# Mutating a minibinder against a TonB C-terminal domain-containing protein

The target was a TonB C-terminal domain-containing protein from Bacteroidaceae.

Target sequence: MPEFPGGMPALMEFIRKNLRHDKAEKKERVIIQIVVDKKGNATNPVVLRSTNPALDEEALRIVSLMPKWKPGRQAGKNRNVKFVFPVAFEPSVRNTN

Starting binder sequence: MTELEELEALIDSDPEEFIKRFKDIFENGVDTDEDLFELFRIFNELIYQREMNGEEPYYEDIQ

In silico complex, binder last:
Amino acid sequence: MPEFPGGMPALMEFIRKNLRHDKAEKKERVIIQIVVDKKGNATNPVVLRSTNPALDEEALRIVSLMPKWKPGRQAGKNRNVKFVFPVAFEPSVRNTN
Amino acid sequence: MTELEELEALIDSDPEEFIKRFKDIFENGVDTDEDLFELFRIFNELIYQREMNGEEPYYEDIQ
């Protein structure tokens, strides 16, 4: 199975560290599908679930910042594999001084 | 915790029930980001297994 460097906890912290919340008006979750390719690149991002299109662009931007992943393998070979993860937005009150 | 362990057991035994339980947990049963990401770790196990078998994932059902 493809793996973000450090696993799911590191993926969560990467998103938490990089995510901007300024367009979120309430607690919202965007679900993203990517393809982890044979070289470990996070490619072909697709929004599987969205309640606020303004947040989709930010969720997709996070994908563009990702380091190389450990690729998925089948029969001893790297292969392109789908991976699905949430991006959790918290409401912003513009007090992030 | 037991809820996510039960969900994980369904990957092999009852994938249709897995999807039903996944949706319920996602909508109603996740309080923290840590549990949310664990839920998706389990979901990716199903997705990976289905891809290895040449099957379509159930991700359309989470919309």

The structures and binding outcomes here are all predictions, with no experimental measurements behind them.

## Trial 1

The binder mutations were Glu27 to Asp in helix 2 and Ile47 to Ala in helix 3. Glu27 had formed a salt bridge with target Arg49, and Ile47 had rested against target Val84.

Bearing these substitutions, the binder was predicted to bind more strongly, and it became the working design. Asp27 kept the salt bridge. Ala47 made no lasting contact, while Tyr59 and Ile62 in the binder's tail loop now reached target Val84. The smaller residue may have made room for the tail, although neither mutation was tested alone.

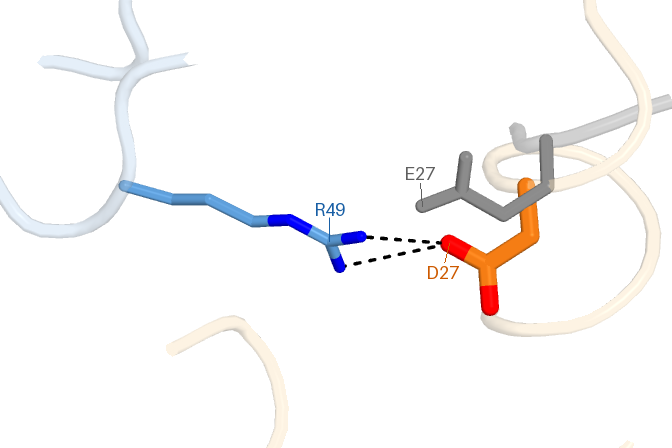
Glu27 to Asp beside target Arg49, with the old side chain gray, the new one orange and the target residue blue. Only one of the repeated predictions is pictured each time, with dashes for its possible hydrogen bonds; the text goes by what most predictions agree on, which may be fewer bonds.

## Trial 2

Helix 3 received Phe40 to Ser and Glu51 to Gly. Phe40 had lain against target Ile31, Val84 and Pro86, whereas Glu51 had only brushed target Arg79, Val81 and Lys82.

In this mutant, predicted binding was greatly diminished. The binder could not be placed reliably on the target. Serine probably left a hydrophobic patch uncovered, and glycine may also have loosened the helix.

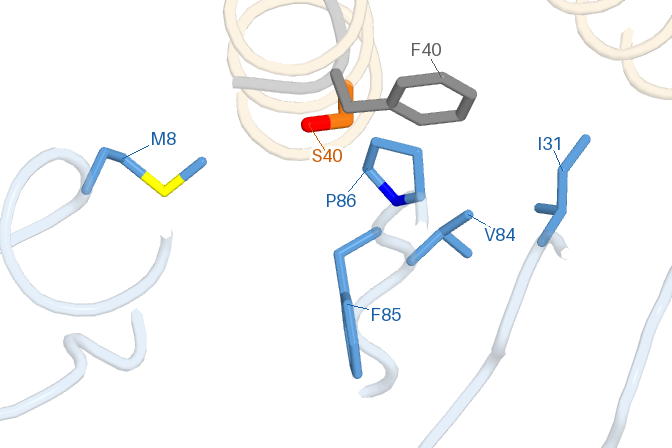
Phe40 to Ser, with target Ile31, Val84, Phe85 and Pro86.

## Trial 3

Glu45 to Asp in helix 3 accompanied Tyr59 to Gln in the tail. Glu45 had grazed target Met1, and Tyr59 had leaned on target Lys82 and Val84.

These mutations undermined the modelled interaction. Asp45 stayed marginal, and Gln59 kept both partners and added target Gln33, but binder Ile62 left target Val84. The tyrosine ring may have positioned the tail better than a flexible amide could, and aspartate is also a poorer helix former than glutamate.

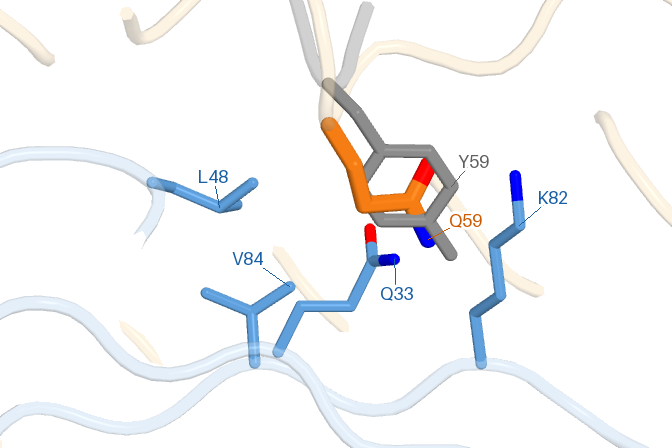
Tyr59 to Gln, with target Gln33, Lys82 and Val84.

## Trial 4

This trial paired Met52 to Glu in helix 3 with Tyr59 to Trp. Met52 had touched target Gln74 and Arg79, its backbone hydrogen-bonding to Gln74, while Tyr59 had met target Lys82 and Val84.

The pair weakened computed binding. Glu52 retained only a contact with Gln74, Trp59 kept only Val84, and binder Ile62 lost target Leu48 and Val84. The larger ring may have displaced the tail.

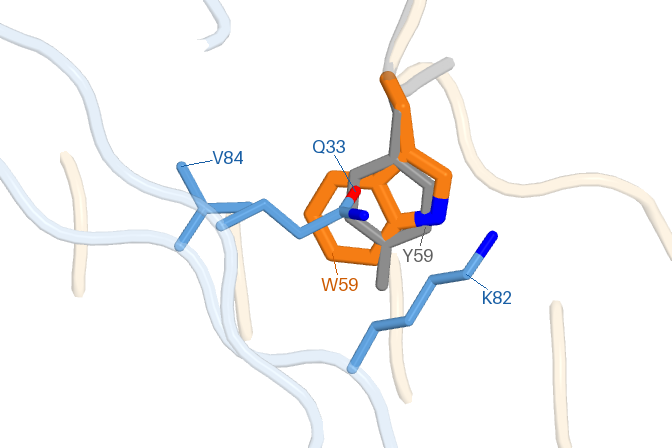
Tyr59 to Trp, with target Gln33, Lys82 and Val84.

## Trial 5

The mutations were Asp27 to Asn and Ile62 to Arg. Asp27 had paired with target Arg49. Ile62 had nestled among target Ile31, Leu48 and Val84, with a backbone hydrogen bond to that same arginine.

The variant was predicted to bind more loosely than the working design. The salt bridge vanished, Arg62 merely skimmed target Leu48, and binder Gln63 lost that leucine. Removing an acid and putting a positive charge on a hydrophobic patch near Arg49 could both have contributed.

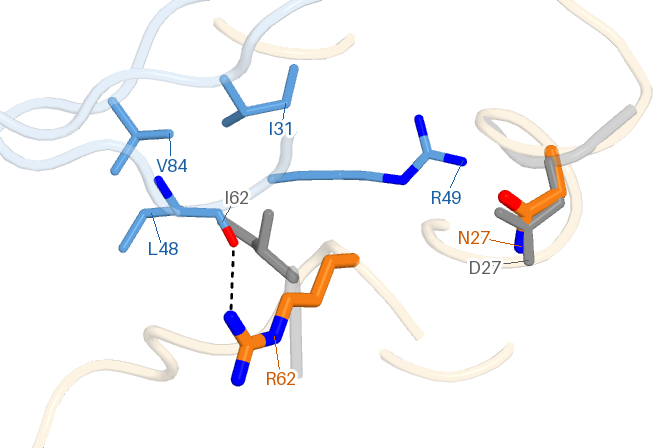
Ile62 to Arg and Asp27 to Asn, with target Ile31, Leu48, Arg49 and Val84.

## Trial 6

Tyr48 to His in helix 3 came with Ile62 to Glu. Tyr48 had contacted target Met1, Pro2 and Val81 and hydrogen-bonded to the target backbone at Met1 and Arg73. Ile62 had occupied its hydrophobic patch.

Binding dropped sharply, according to the model. His48 touched only Met1 and made neither hydrogen bond, while Glu62 found no stable partner. Histidine was probably too short to bridge the two target loops, and a carboxylate is costly to bury among nonpolar side chains.

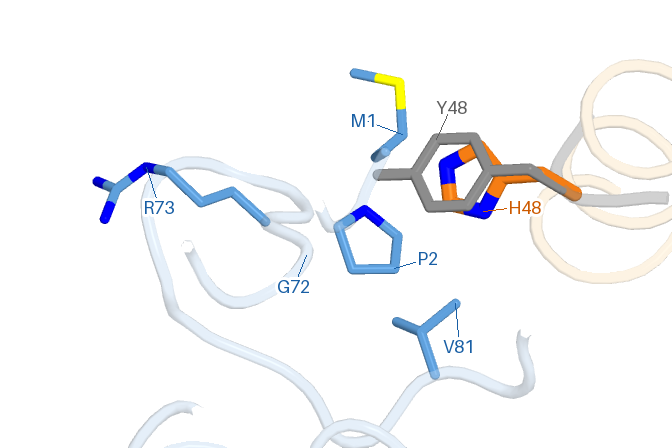
Tyr48 to His, with target Met1, Pro2, Arg73 and Val81.

## Trial 7

Phe37 to Asp in helix 3 was combined with Gln63 to Phe at the binder's C terminus. Phe37 had sat among target Met8, Leu11, Met12, Ile15 and Pro86, and Gln63 against target Leu48.

With these substitutions, the binder was expected to bind less strongly. Asp37 kept only the methionines, and binder Glu34 and Arg41 lost contacts with the target helix. Phe63 spread across target Ile31, Leu48, Arg49 and Val84, but apparently could not compensate for a charge in the hydrophobic pocket.

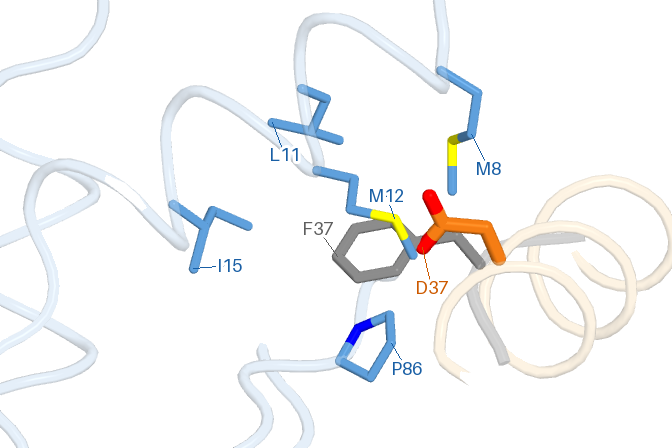
Phe37 to Asp, with target Met8, Leu11, Met12, Ile15 and Pro86.

## Trial 8

Helix 3 took Phe37 to Asn and Tyr48 to Met. Phe37 had filled the pocket beside the target helix, and Tyr48 had linked target Met1 and Arg73.

The mutant's predicted binding was severely diminished. Asn37 reached only target Met12, and Met48 only target Met1, without the tyrosine's hydrogen bonds. Losing both aromatic anchors presumably outweighed new backbone hydrogen bonds to target Arg29 and Arg49.

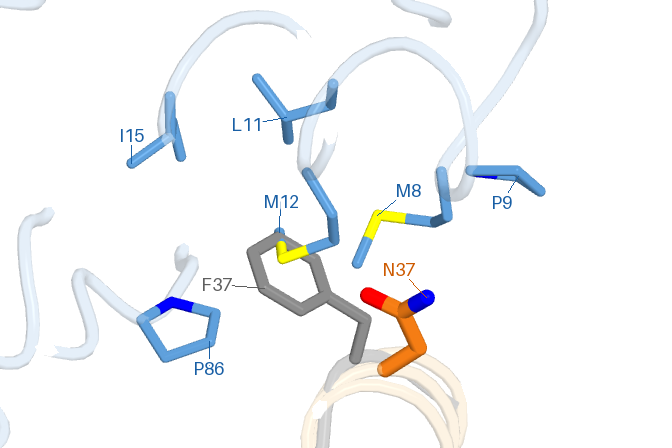
Phe37 to Asn, with target Met8, Leu11, Met12, Ile15 and Pro86.

## Trial 9

Phe26 to Leu in helix 2 was paired with Glu45 to Ala. Phe26 had contacted target Arg29, Ile31 and Arg49, while Glu45 had scarcely reached target Met1.

The two mutations reinforced the modelled interaction and were carried into the working design. Leu26 kept only Arg49, and Ala45 remained peripheral. Binder Asp31 gained a backbone hydrogen bond to target Lys27, while binder Asn44 lost its packing against target Val84. These contacts did not clearly explain the gain, though alanine may have steadied helix 3.

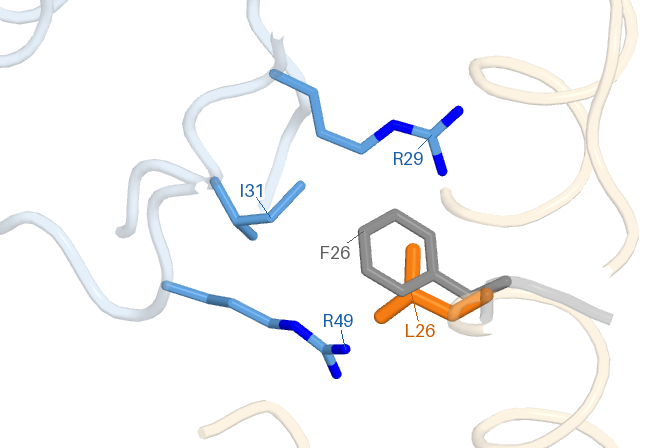
Phe26 to Leu, with target Arg29, Ile31 and Arg49.

## Trial 10

The mutations, both in helix 3, were Asp33 to Asn and Ala45 to Gln. Asp33 had formed a salt bridge with target Arg16 but lay near the like charge of target Glu90. Ala45 had grazed target Met1.

The pair left computed binding about as it was, and neither was kept. Asn33 lightly touched target Met12 and Ala88, and Gln45 stayed at the margin. Losing an attraction and a repulsion together may have roughly cancelled out.

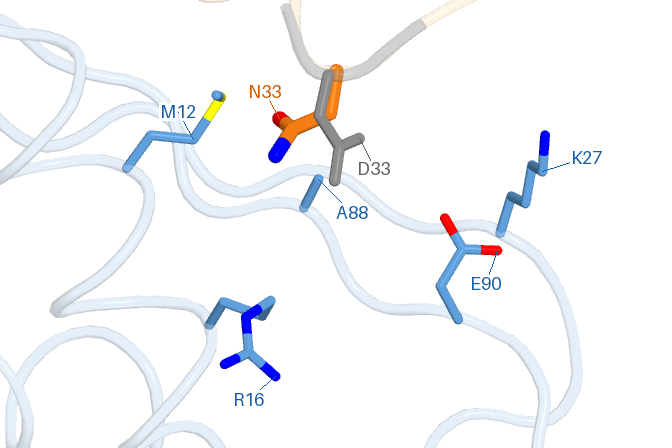
Asp33 to Asn, with target Met12, Arg16, Ala88 and Glu90.

## Trial 11

Helix 3 received Glu34 to Thr and Asn44 to Val. Glu34 had touched target Met12 and formed a salt bridge with target Arg16. Asn44 had lain against target Phe83 and hydrogen-bonded to the backbone of target Val84.

Predicted binding was far looser than for the working design. Thr34 disengaged, and Val44 touched Phe83 and Val84 without the hydrogen bond. The lost polar interactions probably mattered, and two beta-branched residues may also have strained the helix.

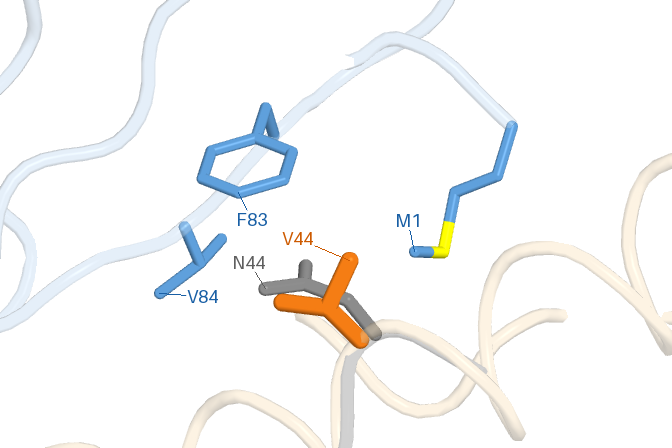
Asn44 to Val, with target Met1, Phe83 and Val84.

## Trial 12

This trial combined Asp27 to Glu with Tyr48 to Ser. Asp27 had paired with target Arg49, and Tyr48 had engaged target Met1, Pro2, Arg73 and Val81.

Binding fell in the model. Glu27 preserved the salt bridge, but Ser48 hardly reached Met1, and binder Met52 lost target Arg79. A hydroxyl alone seemed insufficient without the ring that carried it to the target backbone.

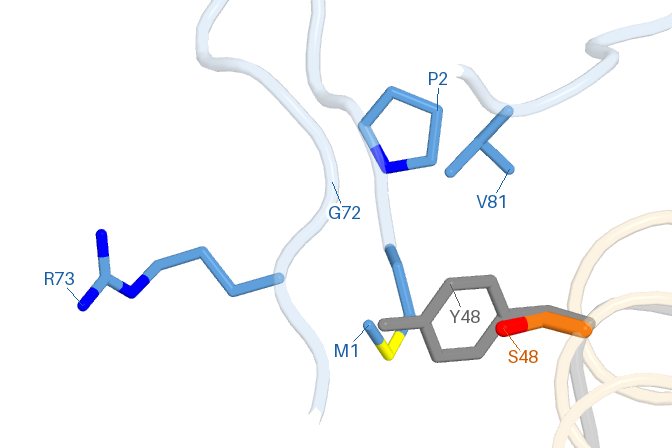
Tyr48 to Ser, with target Met1, Pro2, Arg73 and Val81.

## Trial 13

Asn44 to Arg accompanied Tyr59 to Val. Both old residues had engaged the same target strand, Asn44 at Phe83 and Val84, and Tyr59 at Lys82 and Val84.

Carrying both, the binder was predicted to bind much less strongly. Arg44 retained the Phe83 contact and the hydrogen bond, while Val59 shifted to target Leu48 and binder Ile62 lost target Ile31. A rearranged tail or arginine's bulk may have been responsible, but the contacts did not fully explain so large a loss.

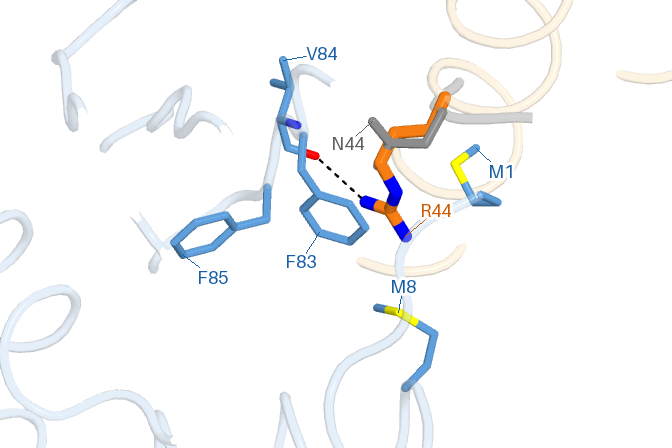
Asn44 to Arg, with target Phe83, Val84 and Phe85.

## Trial 14

Ser13 to Thr in helix 1 came with Met52 to Glu. Ser13 had made no persistent target contact, and Met52 had rested against target Gln74 and Arg79.

The mutant's predicted binding was essentially preserved, and the working design stayed unchanged. Thr13 remained off the interface, and Glu52 kept only Gln74. This tolerance suggested that the tryptophan had been the greater liability in trial 4.

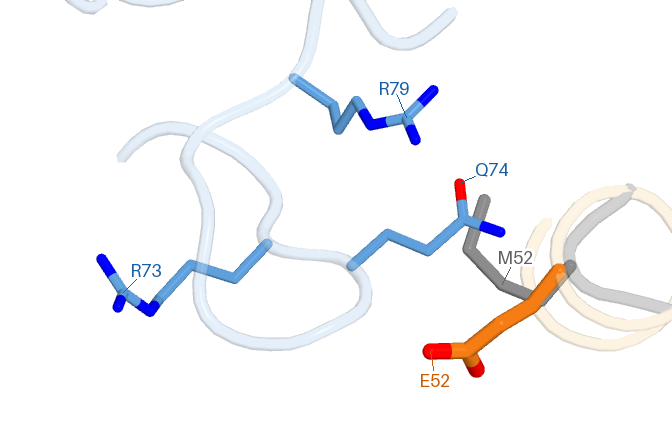
Met52 to Glu, with target Arg73, Gln74 and Arg79.

## Trial 15

The mutations were Ala47 to Glu and Gln63 to Asn. Ala47 had lacked a regular partner, while Gln63 had leaned on target Leu48.

Together they badly undermined the modelled interaction. Glu47 made no lasting contact, Asn63 only brushed target Leu48 and Arg49, and binder Ile62 lost target Ile31 and Val84. A larger, charged residue at 47 or a shorter one at 63 may have unseated the tail.

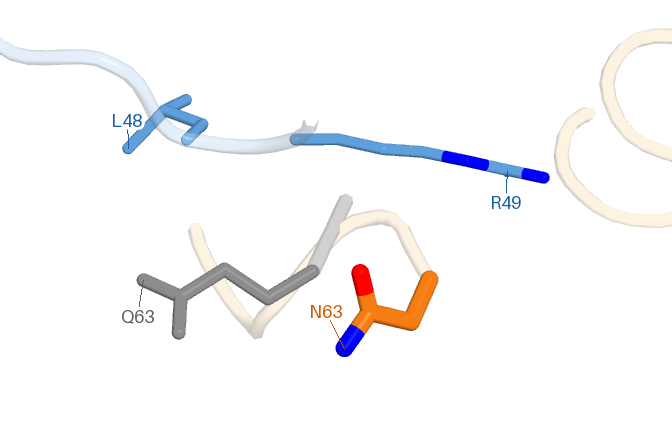
Gln63 to Asn, with target Leu48 and Arg49.

## Trial 16

Phe37 to Met was paired with Tyr59 to Trp. Phe37 had occupied the pocket between the target helix and Pro86, and Tyr59 had covered target Lys82 and Val84.

These mutations weakened computed binding. Met37 retained target Met8, Met12 and Pro86 but missed Leu11 and Ile15, suggesting that the pocket needed shape as well as hydrophobicity. Trp59 kept both partners, though binder Ile62 lost target Ile31, so either mutation could have contributed.

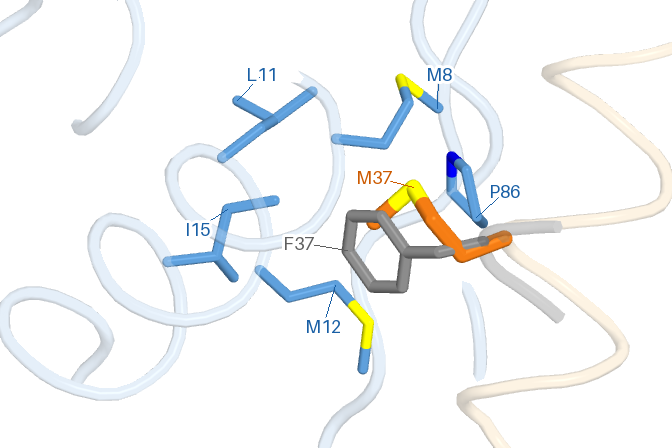
Phe37 to Met, with target Met8, Leu11, Met12, Ile15 and Pro86.

## Trial 17

Ala45 to Leu was combined with Tyr59 to Trp. Ala45 had lain at the fringe near target Met1, and Tyr59 on target Lys82 and Val84.

The variant was expected to bind more loosely than the working design. Both positions kept their contacts, but binder Ile62 again lost target Ile31. Every Trp59 variant had cost Ile62 some packing, which pointed to the bulky ring disturbing the tail.

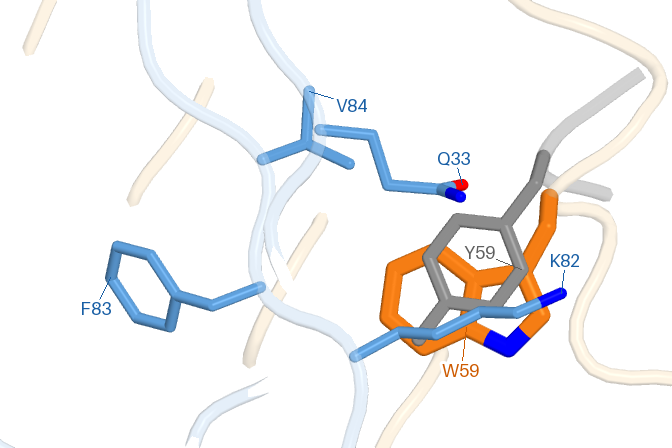
Tyr59 to Trp, with target Gln33, Lys82, Phe83 and Val84.

## Trial 18

Ile25 to Leu in helix 2 accompanied Asp33 to Leu. Ile25 had made no sustained target contact, and Asp33 had paired with target Arg16 close to target Glu90.

Binding rose, according to the model, and both mutations entered the working design. Leu25 stayed off the interface, Leu33 settled against target Met12, and binder Phe40 regained target Phe85. Binder Leu26 lost target Arg49, and binder Asp31 its bond to target Lys27. Asparagine at 33 had removed the charge without evident benefit, so hydrophobic contact was a plausible reason, although Leu25 may also have helped.

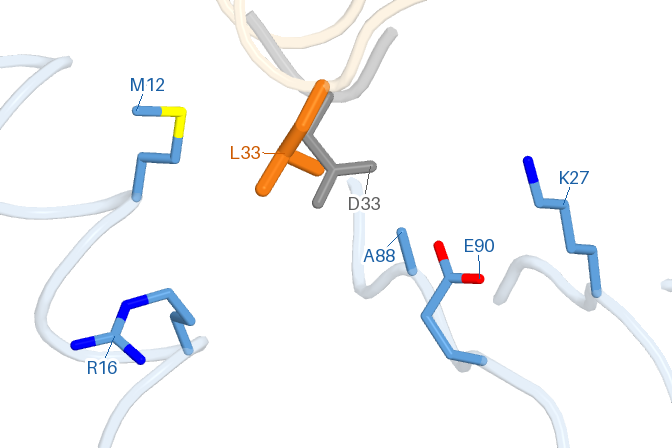
Asp33 to Leu, with target Met12, Arg16, Ala88 and Glu90.

## What this target wants from a binder

The best design came from trial 18 and was predicted to bind far better than the start. It carried Ile25 to Leu, Phe26 to Leu, Glu27 to Asp, Asp33 to Leu, Glu45 to Ala and Ile47 to Ala.

Final binder sequence: MTELEELEALIDSDPEEFIKRFKDLLDNGVDTLEDLFELFRIFNALAYQREMNGEEPYYEDIQ

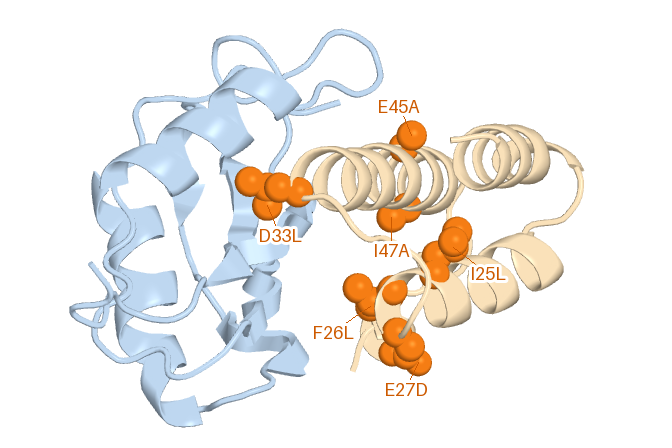
The final complex, with the target pale blue, the binder pale orange and side chains that differ from the start as orange spheres.

The predictions favored three aromatic anchors on binder helix 3: Phe37 against the target helix, Phe40 over target Ile31 and Val84 through Pro86, and Tyr48 bridging the target backbone at Met1 and Arg73. Between them, Asn44 supplied a compact hydrogen-bonding side chain. They also favored an acid at binder position 27 facing target Arg49, leucine at 33, a small residue at 47, and a tail seated through Tyr59, Ile62 and Gln63. Binder positions 45 and 52 appeared more tolerant.

Because mutations came in pairs, these individual preferences remain inferences. Predicted binding suffered in designs that replaced an aromatic anchor with something smaller or more polar, put charge at binder positions 37, 47 or 62, replaced Asn44, or exchanged Tyr59 for a larger or smaller side chain.